# A nanobody against a YceI-like protein

The surface this nanobody covers is a set of β-strands and adjoining loops, including the C-terminal tail, where nonpolar side chains lie among charged ones. It belongs to a lipid/polyisoprenoid-binding YceI-like domain-containing protein from Bacteroidota.

Target sequence: MKKLTLLLIISLTFFQYGNAQRYLTKNGQISFFSDGPLEKIEAQNNQVNSVLDVKSGDFVYKVLMKSFLFEKALMQEHFNENYVESDQFPNATFVGKITNPEAIDFTKPGTYDAIVEGKLTIHGVTKPVKEQGTFQVSTEAIVGKSVFKIKLADYHISIPGAVTGKIAEEIEIRVDVRLDPLKF

Starting nanobody: QVQLQESGGGLVQAGGSLRLSCTTSGFTSDDTVDSWFRQAPGEEREFVGAILNEISSPDYADSVEGRFTISRDNAKNTFYLQMNSLKTEDTAVYYCARVQDIFLFDGYHNVPDVWGQGTQVTVSS

Here is the predicted structure of the unmutated complex.
């Protein structure tokens, strides 16, 4: 009698892990970094939206440009008004898919190398991209991380400092998102 | 303001099929989730399935997976629940519902912002 009750409790606890098909965040972290010869530029966004479908491998980011915080308020104003034109193009987006799904088991805790392919839209310009990162799978969440580079010219972004060599023409992007299960 | 209206409910024999429609008014975005719920007499409302507008692999409750299919026709502002292999246990009032922006998610629970009026589905033996 008592042993059967204990077995039932263990079974129920075990089944609660790994039930979610979708994982999301509204407070993901994306930063970018430019280390030019004369000026270093850095911005942080802590309000990034992302959703991952672990069944299909579909992966989406939605990034409000006005949520990027700069150390210098004047640089933040120029970023939004002159460089990325946030009133006209309020969001950067990525829409894509995990392309190495056989290498990733979302039901087993661990760290997995991931390849993600899709379309990245910044400043109203859409480009195909293929990037690498990792998924850290736990019983409670999935943490996605990536570091990659983009060229400002590819997205029609012109910054006076980049023209004069103060700011690097390539920008390093760092992604760090904790995705939590979506429950209905 | 978004409004939802179900149609297509009725009486059907066990093993039969029925298709519910939900007509939506108002804006649909990439972040919108459209869903079906049901409520049997004396029971709490339960999740049936959902579809996300951006990139869709529909999500289903275990009790209906393999028998029910959700689809969407954005040109008609309508989404559907195709119910096959119906059982008497499927007898309930069916509601369509919408989460207008999935990123307004509060913790582990995502409560629909908008509900339809409901349509009765009765499965007889």
């Amino acid at each position: 009698m008592k042993k059967l009750t204990l077995l039932l409790i263990i079974s129920l606890t075990f089944f609660q892990y790994g039930n979610a098909q979708r994982y999301l965040t509204k407070n993901g972290q994306i930063s970018f970094f430019s280390d030019g010869p004369l000026e270093k530029i850095e911005a942080q966004n802590n309000q990034v939206n992302s959703v991952l479908d672990v069944k299909s491998g579909d992966f989406v980011y939605k990034v409000l440009m006005k949520s990027f915080l700069f150390e210098k308020a004047l640089m933040q104003e120029h970023f939004n008004e002159n460089y990325v034109e946030s009133d006209q193009f309020p969001n950067a987006t990525f829409v894509g898919k995990i392309t190495n799904p056989e290498a990733i088991d979302f039901t087993k805790p661990g760290t997995y190398d991931a390849i993600v392919e899709g379309k990245l839209t910044i400043h109203g310009v859409t480009k195909p991209v293929k990037e690498q990162g990792t998924f850290q799978v736990s019983t409670e969440a999935i943490v996605g991380k990536s570091v990659f580079k983009i060229k400002l010219a590819d997205y029609h972004i012109s910054i006076p400092g980049a023209v004069t060599g103060k700011i690097a023409e390539e920008i390093e992007i760092r992604v760090d998102v904790r995705l939590d299960p979506l429950k209905f | 303001q978004v409004q939802l209206q179900e149609s297509g409910g009725g009486l059907v024999q066990a093993g039969g099929s029925l298709r519910l429609s939900c007509t939506t008014s108002g804006f649909t975005s990439d972040d919108t989730v459209d869903s079906w719920f049901r409520q049997a007499p004396g029971e709490e409302r339960e999740f049936v399935g959902a579809i996300l507008n951006e990139i869709s692999s529909p999500d289903y409750a275990d009790s209906v997976e393999g028998r029910f299919t959700i689809s969407r026709d954005n040109a008609k502002n309508t989404f559907y629940l195709q119910m096959n292999s119906l059982k008497t246990e499927d007898t309930a009032v069916y509601y369509c519902a919408r989460v207008q922006d999935i990123f307004l998610f509060d913790g582990y629970h995502n409560v629909p912002d908008v509900w339809g009026q409901g349509t009765q589905v009765t499965v007889s033996s």

All structures and binding outcomes here are computed, not measured. Numbering is sequential along each chain and follows no antibody scheme. Each trial makes one or more swaps in the reference, the best design so far, which is replaced only by a variant predicted to bind better.

## The CDR3 and CDR2 footprints

Trial 1 is Phe103Ser, which relative to the reference makes the nanobody a poorer predicted binder. In CDR3, Phe103 rests on target strand residues Leu24, Asn49, Ser50 and Val51. Serine is probably too small to cover that patch, but the variant cannot be placed reliably, so its contacts are unknown.

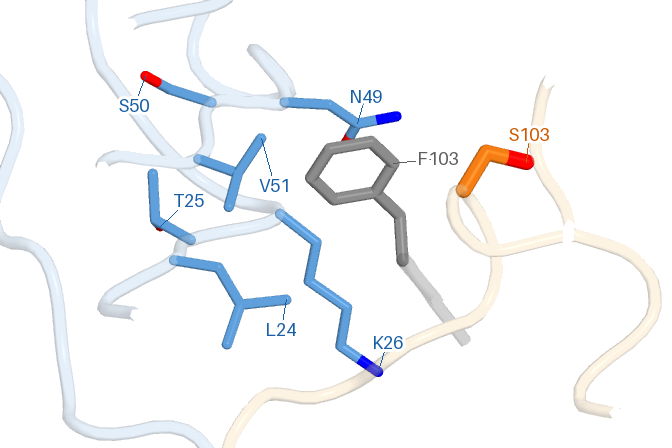
Phe103Ser, overlaid on the earlier pose near target Leu24 and Asn49 to Val51, with the old side chain gray, the new one orange and target residues blue. Throughout, dashed lines are the polar contacts of just the one model drawn; the text counts only contacts that most of the models share.

In trial 2, modeling suggests that upon Asn110Leu the nanobody gains a great deal of affinity. Asn110, also in CDR3, touches target Leu182 and forms a backbone-to-backbone hydrogen bond with target Lys183. Leucine keeps both and reaches target Phe184, while binder Tyr108 gains contact with target Asp180. A nonpolar side chain plausibly suits the tail's leucine and phenylalanine better than an amide does. The swap is carried forward.

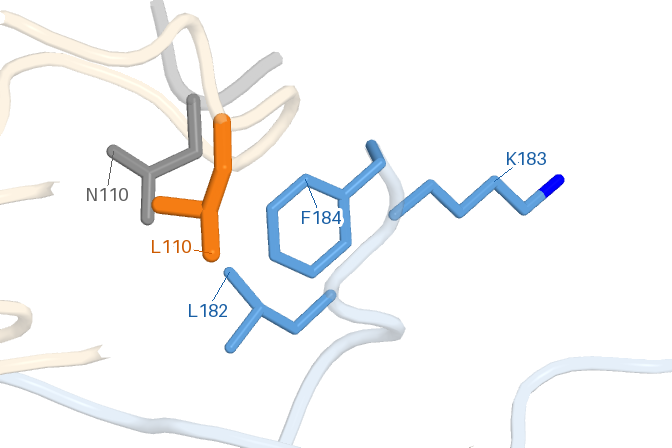
Asn110Leu beside target Leu182, Lys183 and Phe184.

Given Glu54Ile and Phe105Ala, the trial 3 variant is expected to surpass the reference in binding. In CDR2, Glu54 only grazes target Lys62 and Val95, whereas isoleucine settles on target Val60. In CDR3, alanine preserves the backbone hydrogen bond from position 105 to target Lys26, and binder Tyr108 now lies against that lysine and bonds to its backbone. New hydrophobic packing or the removal of a bulky ring could be responsible, and the trial does not separate them. Both swaps join the reference.

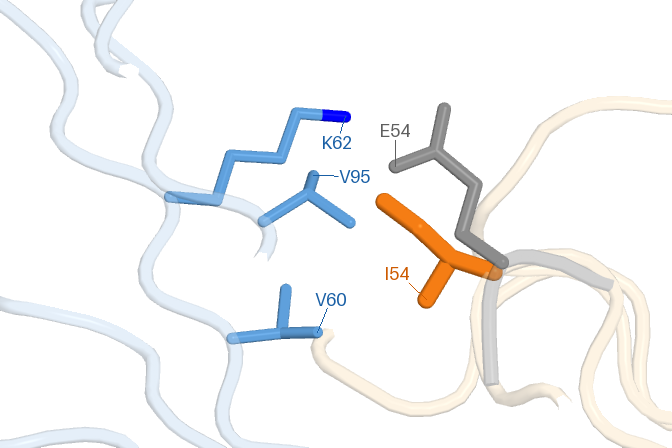
Glu54Ile near target Val60, Lys62 and Val95.

## Side chains along the strands and tail

Trial 4, Tyr108Trp, draws a prediction of no real difference. Tyr108 lies against target Leu24, Lys26 and Asp180, hydrogen-bonds to the Lys26 backbone, and pairs its own backbone with that of target Lys183. Tryptophan retains only the Asp180 and Lys183 interactions, and CDR2 contacts shift. The larger ring or those shifts may make up for the losses. Tyrosine stays.

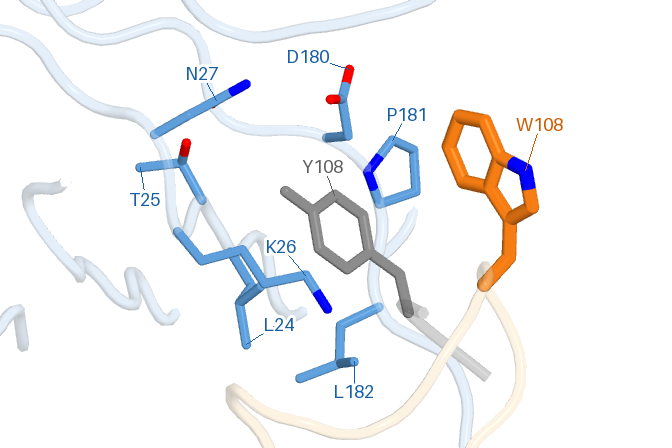
Tyr108Trp among target Leu24, Lys26 and Asp180.

Trial 5 combines Phe103Thr and Tyr108Asn, making a far poorer predicted binder than the reference. Thr103 touches only target Asn49. Asn108 keeps the target's Leu24 and Lys183 as partners and bonds to the backbones of Leu24 and Asp180, but no longer packs against Lys26 or Asp180. New hydrogen bonds apparently cannot replace the lost aromatic surface, though each swap's share is unknown.

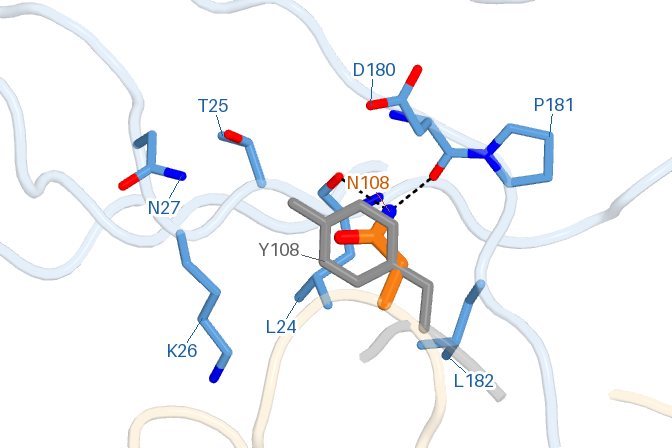
Tyr108Asn among target Leu24, Lys26 and Asp180.

In trial 6, modeling suggests that upon Ile55Asn the nanobody roughly retains its affinity. Ile55, in CDR2, lies on target Val51, Asp53 and Asp58, while asparagine merely brushes target Asp58 and Val95. A salt bridge appears between binder Asp59 and target Arg22 and may offset the lost packing. The reference keeps isoleucine.

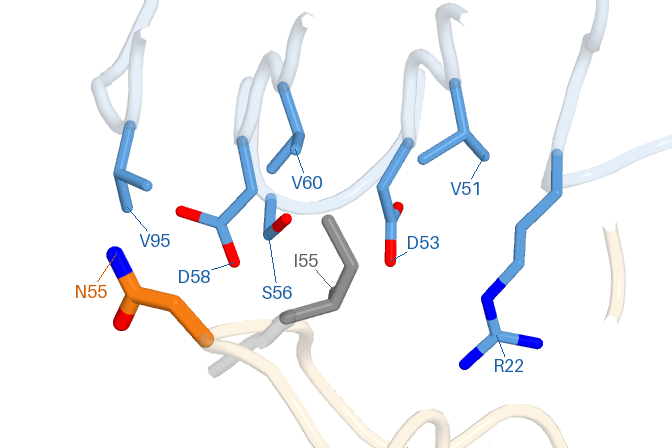
Ile55Asn near target Val51, Asp53, Asp58 and Val95.

Given Leu110Asp, the trial 7 variant is expected to fall short of the reference. Aspartate holds no stable contact, giving up the packing on target Leu182 and Phe184 and the backbone bond to Lys183. Binder Tyr108 also loses its hold on target Leu24 and Lys26. A carboxylate is costly to remove from water, which probably keeps it off this nonpolar patch.

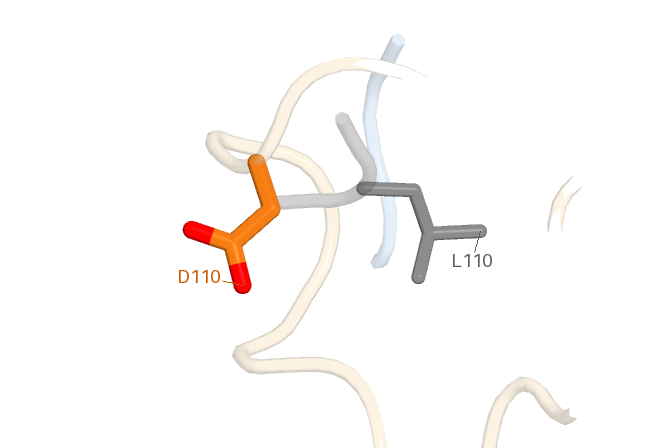
Leu110Asp, with the old binder overlaid on the new pose and no target residue near enough to draw.

For trial 8, Tyr108Gly with His109Gly, the prediction is weaker binding. Gly108 keeps the backbone bond to target Lys183 but none of the tyrosine's other contacts. His109 lies against target Lys183 and Phe184 and bonds to the latter's backbone, whereas Gly109 scarcely reaches Lys183. Lost packing and a more flexible CDR3 may both contribute.

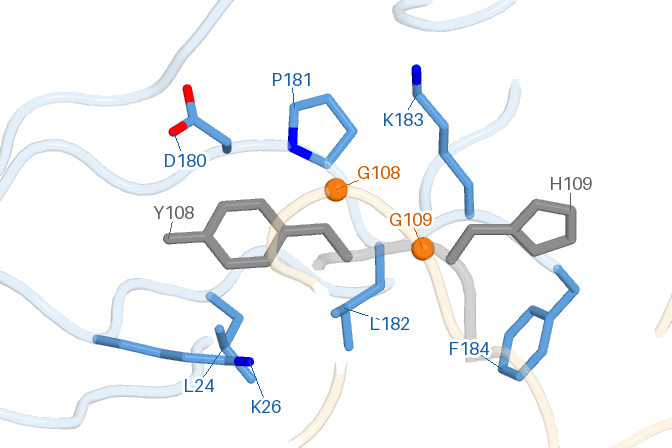
Tyr108Gly and His109Gly near target Leu24, Lys26 and Asp180 to Phe184.

## CDR2 beside target Arg22

Trial 9 is Pro58Thr, which relative to the reference makes the nanobody a far better predicted binder. The backbone hydrogen bond at position 58 moves from target Gln21 to Arg22, and binder Ser57 now bonds to that arginine through its side chain instead of its backbone. Binder Leu52 shifts from target Val51 to Phe184, and binder Ile55 gains target Phe59. Proline restricts the backbone and lacks an amide hydrogen, so its removal may let CDR2 seat more closely. Thr58 is carried forward.

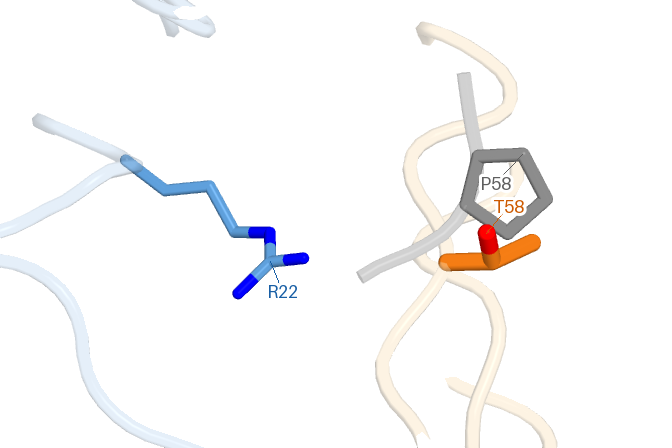
Pro58Thr beside target Arg22.

In trial 10, modeling suggests that upon Ser57Val the nanobody loses affinity. Serine hydrogen-bonds to target Arg22 and Asp53. Valine touches both without bonding, and binder Ile55 loses contact with Asp53. These charged partners appear to favor a hydroxyl over a small hydrocarbon.

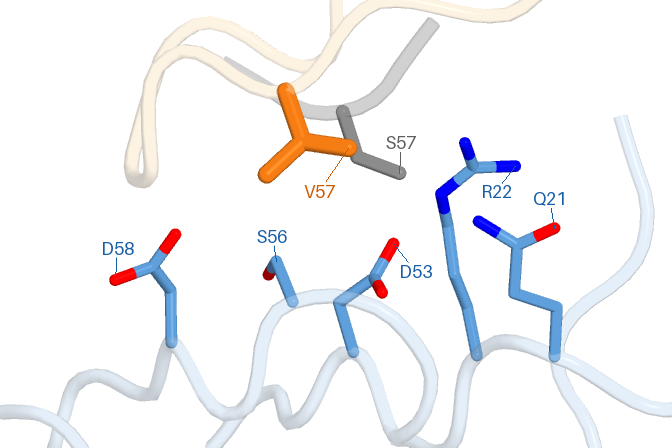
Ser57Val near target Arg22 and Asp53.

## The target's C-terminal tail

Given Leu110Tyr, the trial 11 variant is expected to bind less well than the reference. Tyrosine keeps the contact with target Leu182 and the backbone bond to Lys183 but loses Phe184. Binder Phe103 also slips off target Ser50. The long, flat side chain seems to fit here less well than branched leucine.

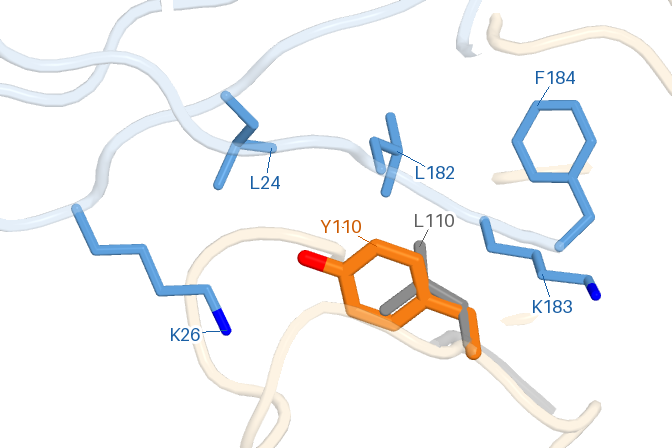
Leu110Tyr beside target Leu182, Lys183 and Phe184.

For trial 12, Phe103Trp with Leu110Gly, the prediction is much weaker binding. Tryptophan covers target Leu24, Asn49 and Ser50, as phenylalanine does, and also reaches Val51. Glycine gives up the packing on target Leu182 and Phe184 and the backbone bond to Lys183. The contacts point to the missing leucine as the likelier cause, but tryptophan is not tested alone.

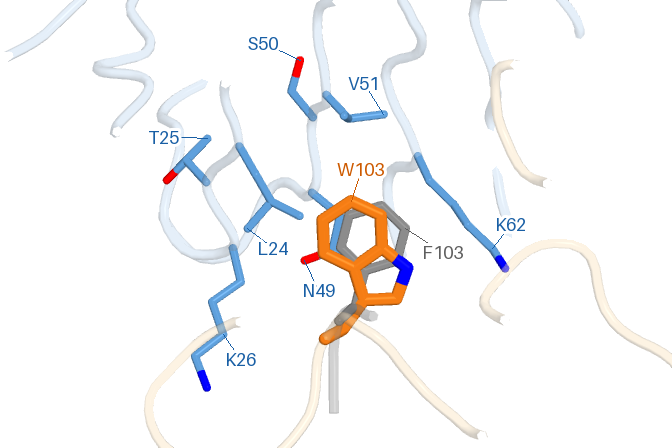
Phe103Trp near target Leu24, Asn49, Ser50 and Val51.

Trial 13 repeats Leu110Asp, now alongside Thr58, and makes a far poorer predicted binder than the reference. Aspartate only skims target Leu182, and the leucine's interactions with Lys183 and Phe184 disappear. Binder Ala50 and Leu52 lose target Phe184 too, suggesting that a charge here unsettles the packing around the whole tail.

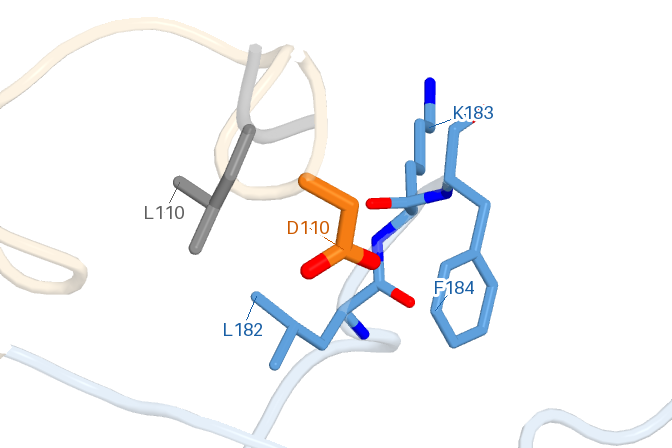
Leu110Asp near target Leu182, Lys183 and Phe184.

In trial 14, modeling suggests that upon Ala50Thr and Leu110Tyr the nanobody loses affinity. Thr50, in CDR2, touches target Phe184 just as alanine does. Tyr110 this time retains all the leucine's partners and adds a hydrogen bond to target Arg22, while binder Ile55 leaves target Val51 and Asp53. The contacts at the swapped positions do not explain the loss, although tyrosine alone also fares worse.

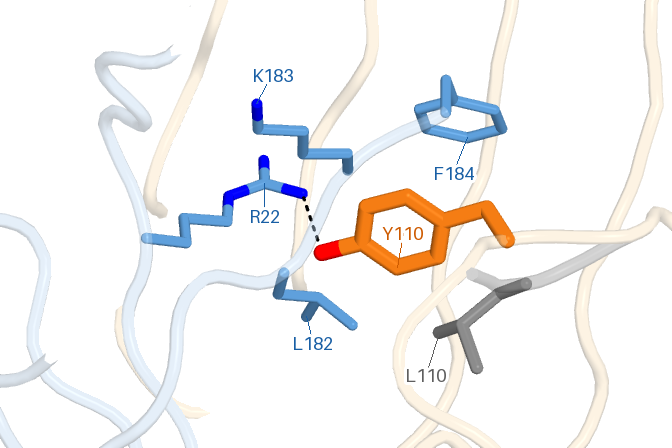
Leu110Tyr with target Arg22 and Leu182 to Phe184.

## Around target Arg22, Val60 and Lys26

Given Thr58Asn, the trial 15 variant is expected to roughly equal the reference. Both residues bond to target Arg22 through the backbone, and nothing changes elsewhere. This supports the inference that the absence of proline matters more than threonine's own side chain. Thr58 stays.

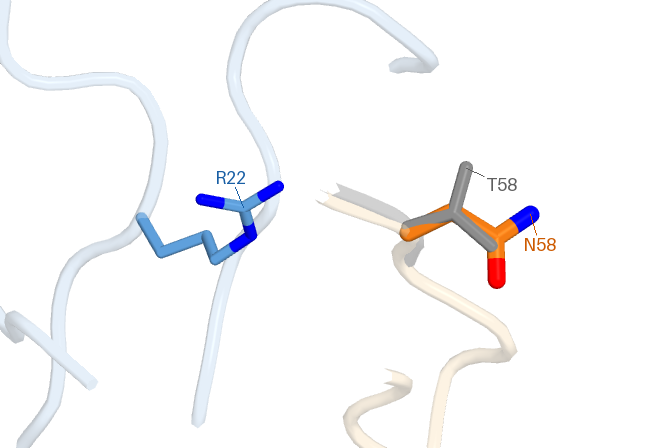
Thr58Asn beside target Arg22.

For trial 16, Ile54Phe with Ala105Tyr, the prediction is a large loss of affinity. Ile54 spans target Val51, Val60 and Lys62 in this reference, but phenylalanine meets only Val60. Tyr105 keeps the backbone bond to target Lys26 and adds nothing, while binder Tyr108 loses target Thr25 and its bond to the Lys26 backbone. Either new ring may be too bulky for its place.

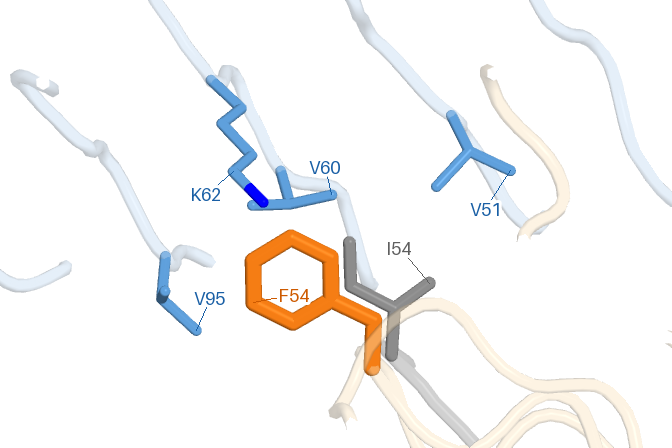
Ile54Phe near target Val51, Val60 and Lys62.

Trial 17 is Asp106Glu, which relative to the reference makes an essentially equivalent predicted binder. Either acid at this CDR3 position only brushes target Lys26, so the extra methylene probably has little to act on. Asp106 stays.

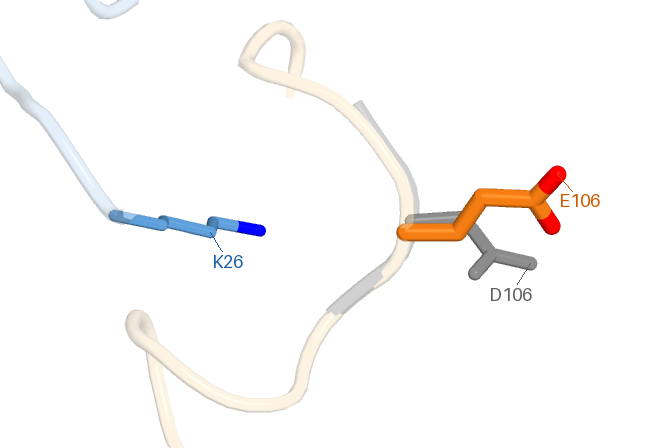
Asp106Glu near target Lys26.

## The interface as a whole

The best design of the series is the trial 9 variant, carrying Glu54Ile, Pro58Thr, Phe105Ala and Asn110Leu. It is predicted to bind far better than the start, and its interface is modeled with confidence.

Best design: QVQLQESGGGLVQAGGSLRLSCTTSGFTSDDTVDSWFRQAPGEEREFVGAILNIISSTDYADSVEGRFTISRDNAKNTFYLQMNSLKTEDTAVYYCARVQDIFLADGYHLVPDVWGQGTQVTVSS

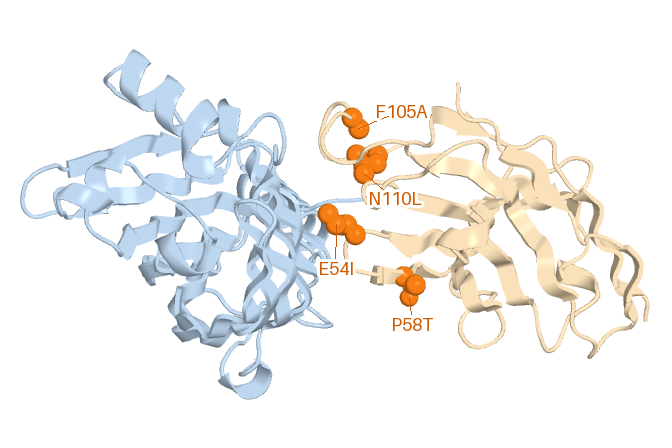
The whole complex, with the target pale blue, the binder pale orange and the side chains that differ from the start as orange spheres.

In CDR3, the predictions favor leucine at 110, lying on target Leu182 and Phe184 with its backbone paired to Lys183. They also favor phenylalanine at 103, over target Leu24, Asn49 and Ser50, and an aromatic ring at 108, where tyrosine and tryptophan serve about equally.

In CDR2, they favor serine at 57, whose hydroxyl meets target Arg22 and Asp53, and threonine or asparagine at 58, whose backbone bonds to that arginine. Isoleucine at 54 and alanine at CDR3 position 105 are favored as a pair, while positions 55 and 106 tolerate the swaps tried. Binder Asp31 and Asp59 form salt bridges with target Lys62 and Arg22, respectively, and binder Val33, Ala50 and Leu52 gather around target Phe184, though no trial isolates their worth.

The predictions argue against aspartate, asparagine or tyrosine at 110, proline at 58, valine at 57 and small polar residues at 103. On the evidence of combined swaps, they also disfavor glycines at 108 to 110 and bulky rings at 54 and 105 together.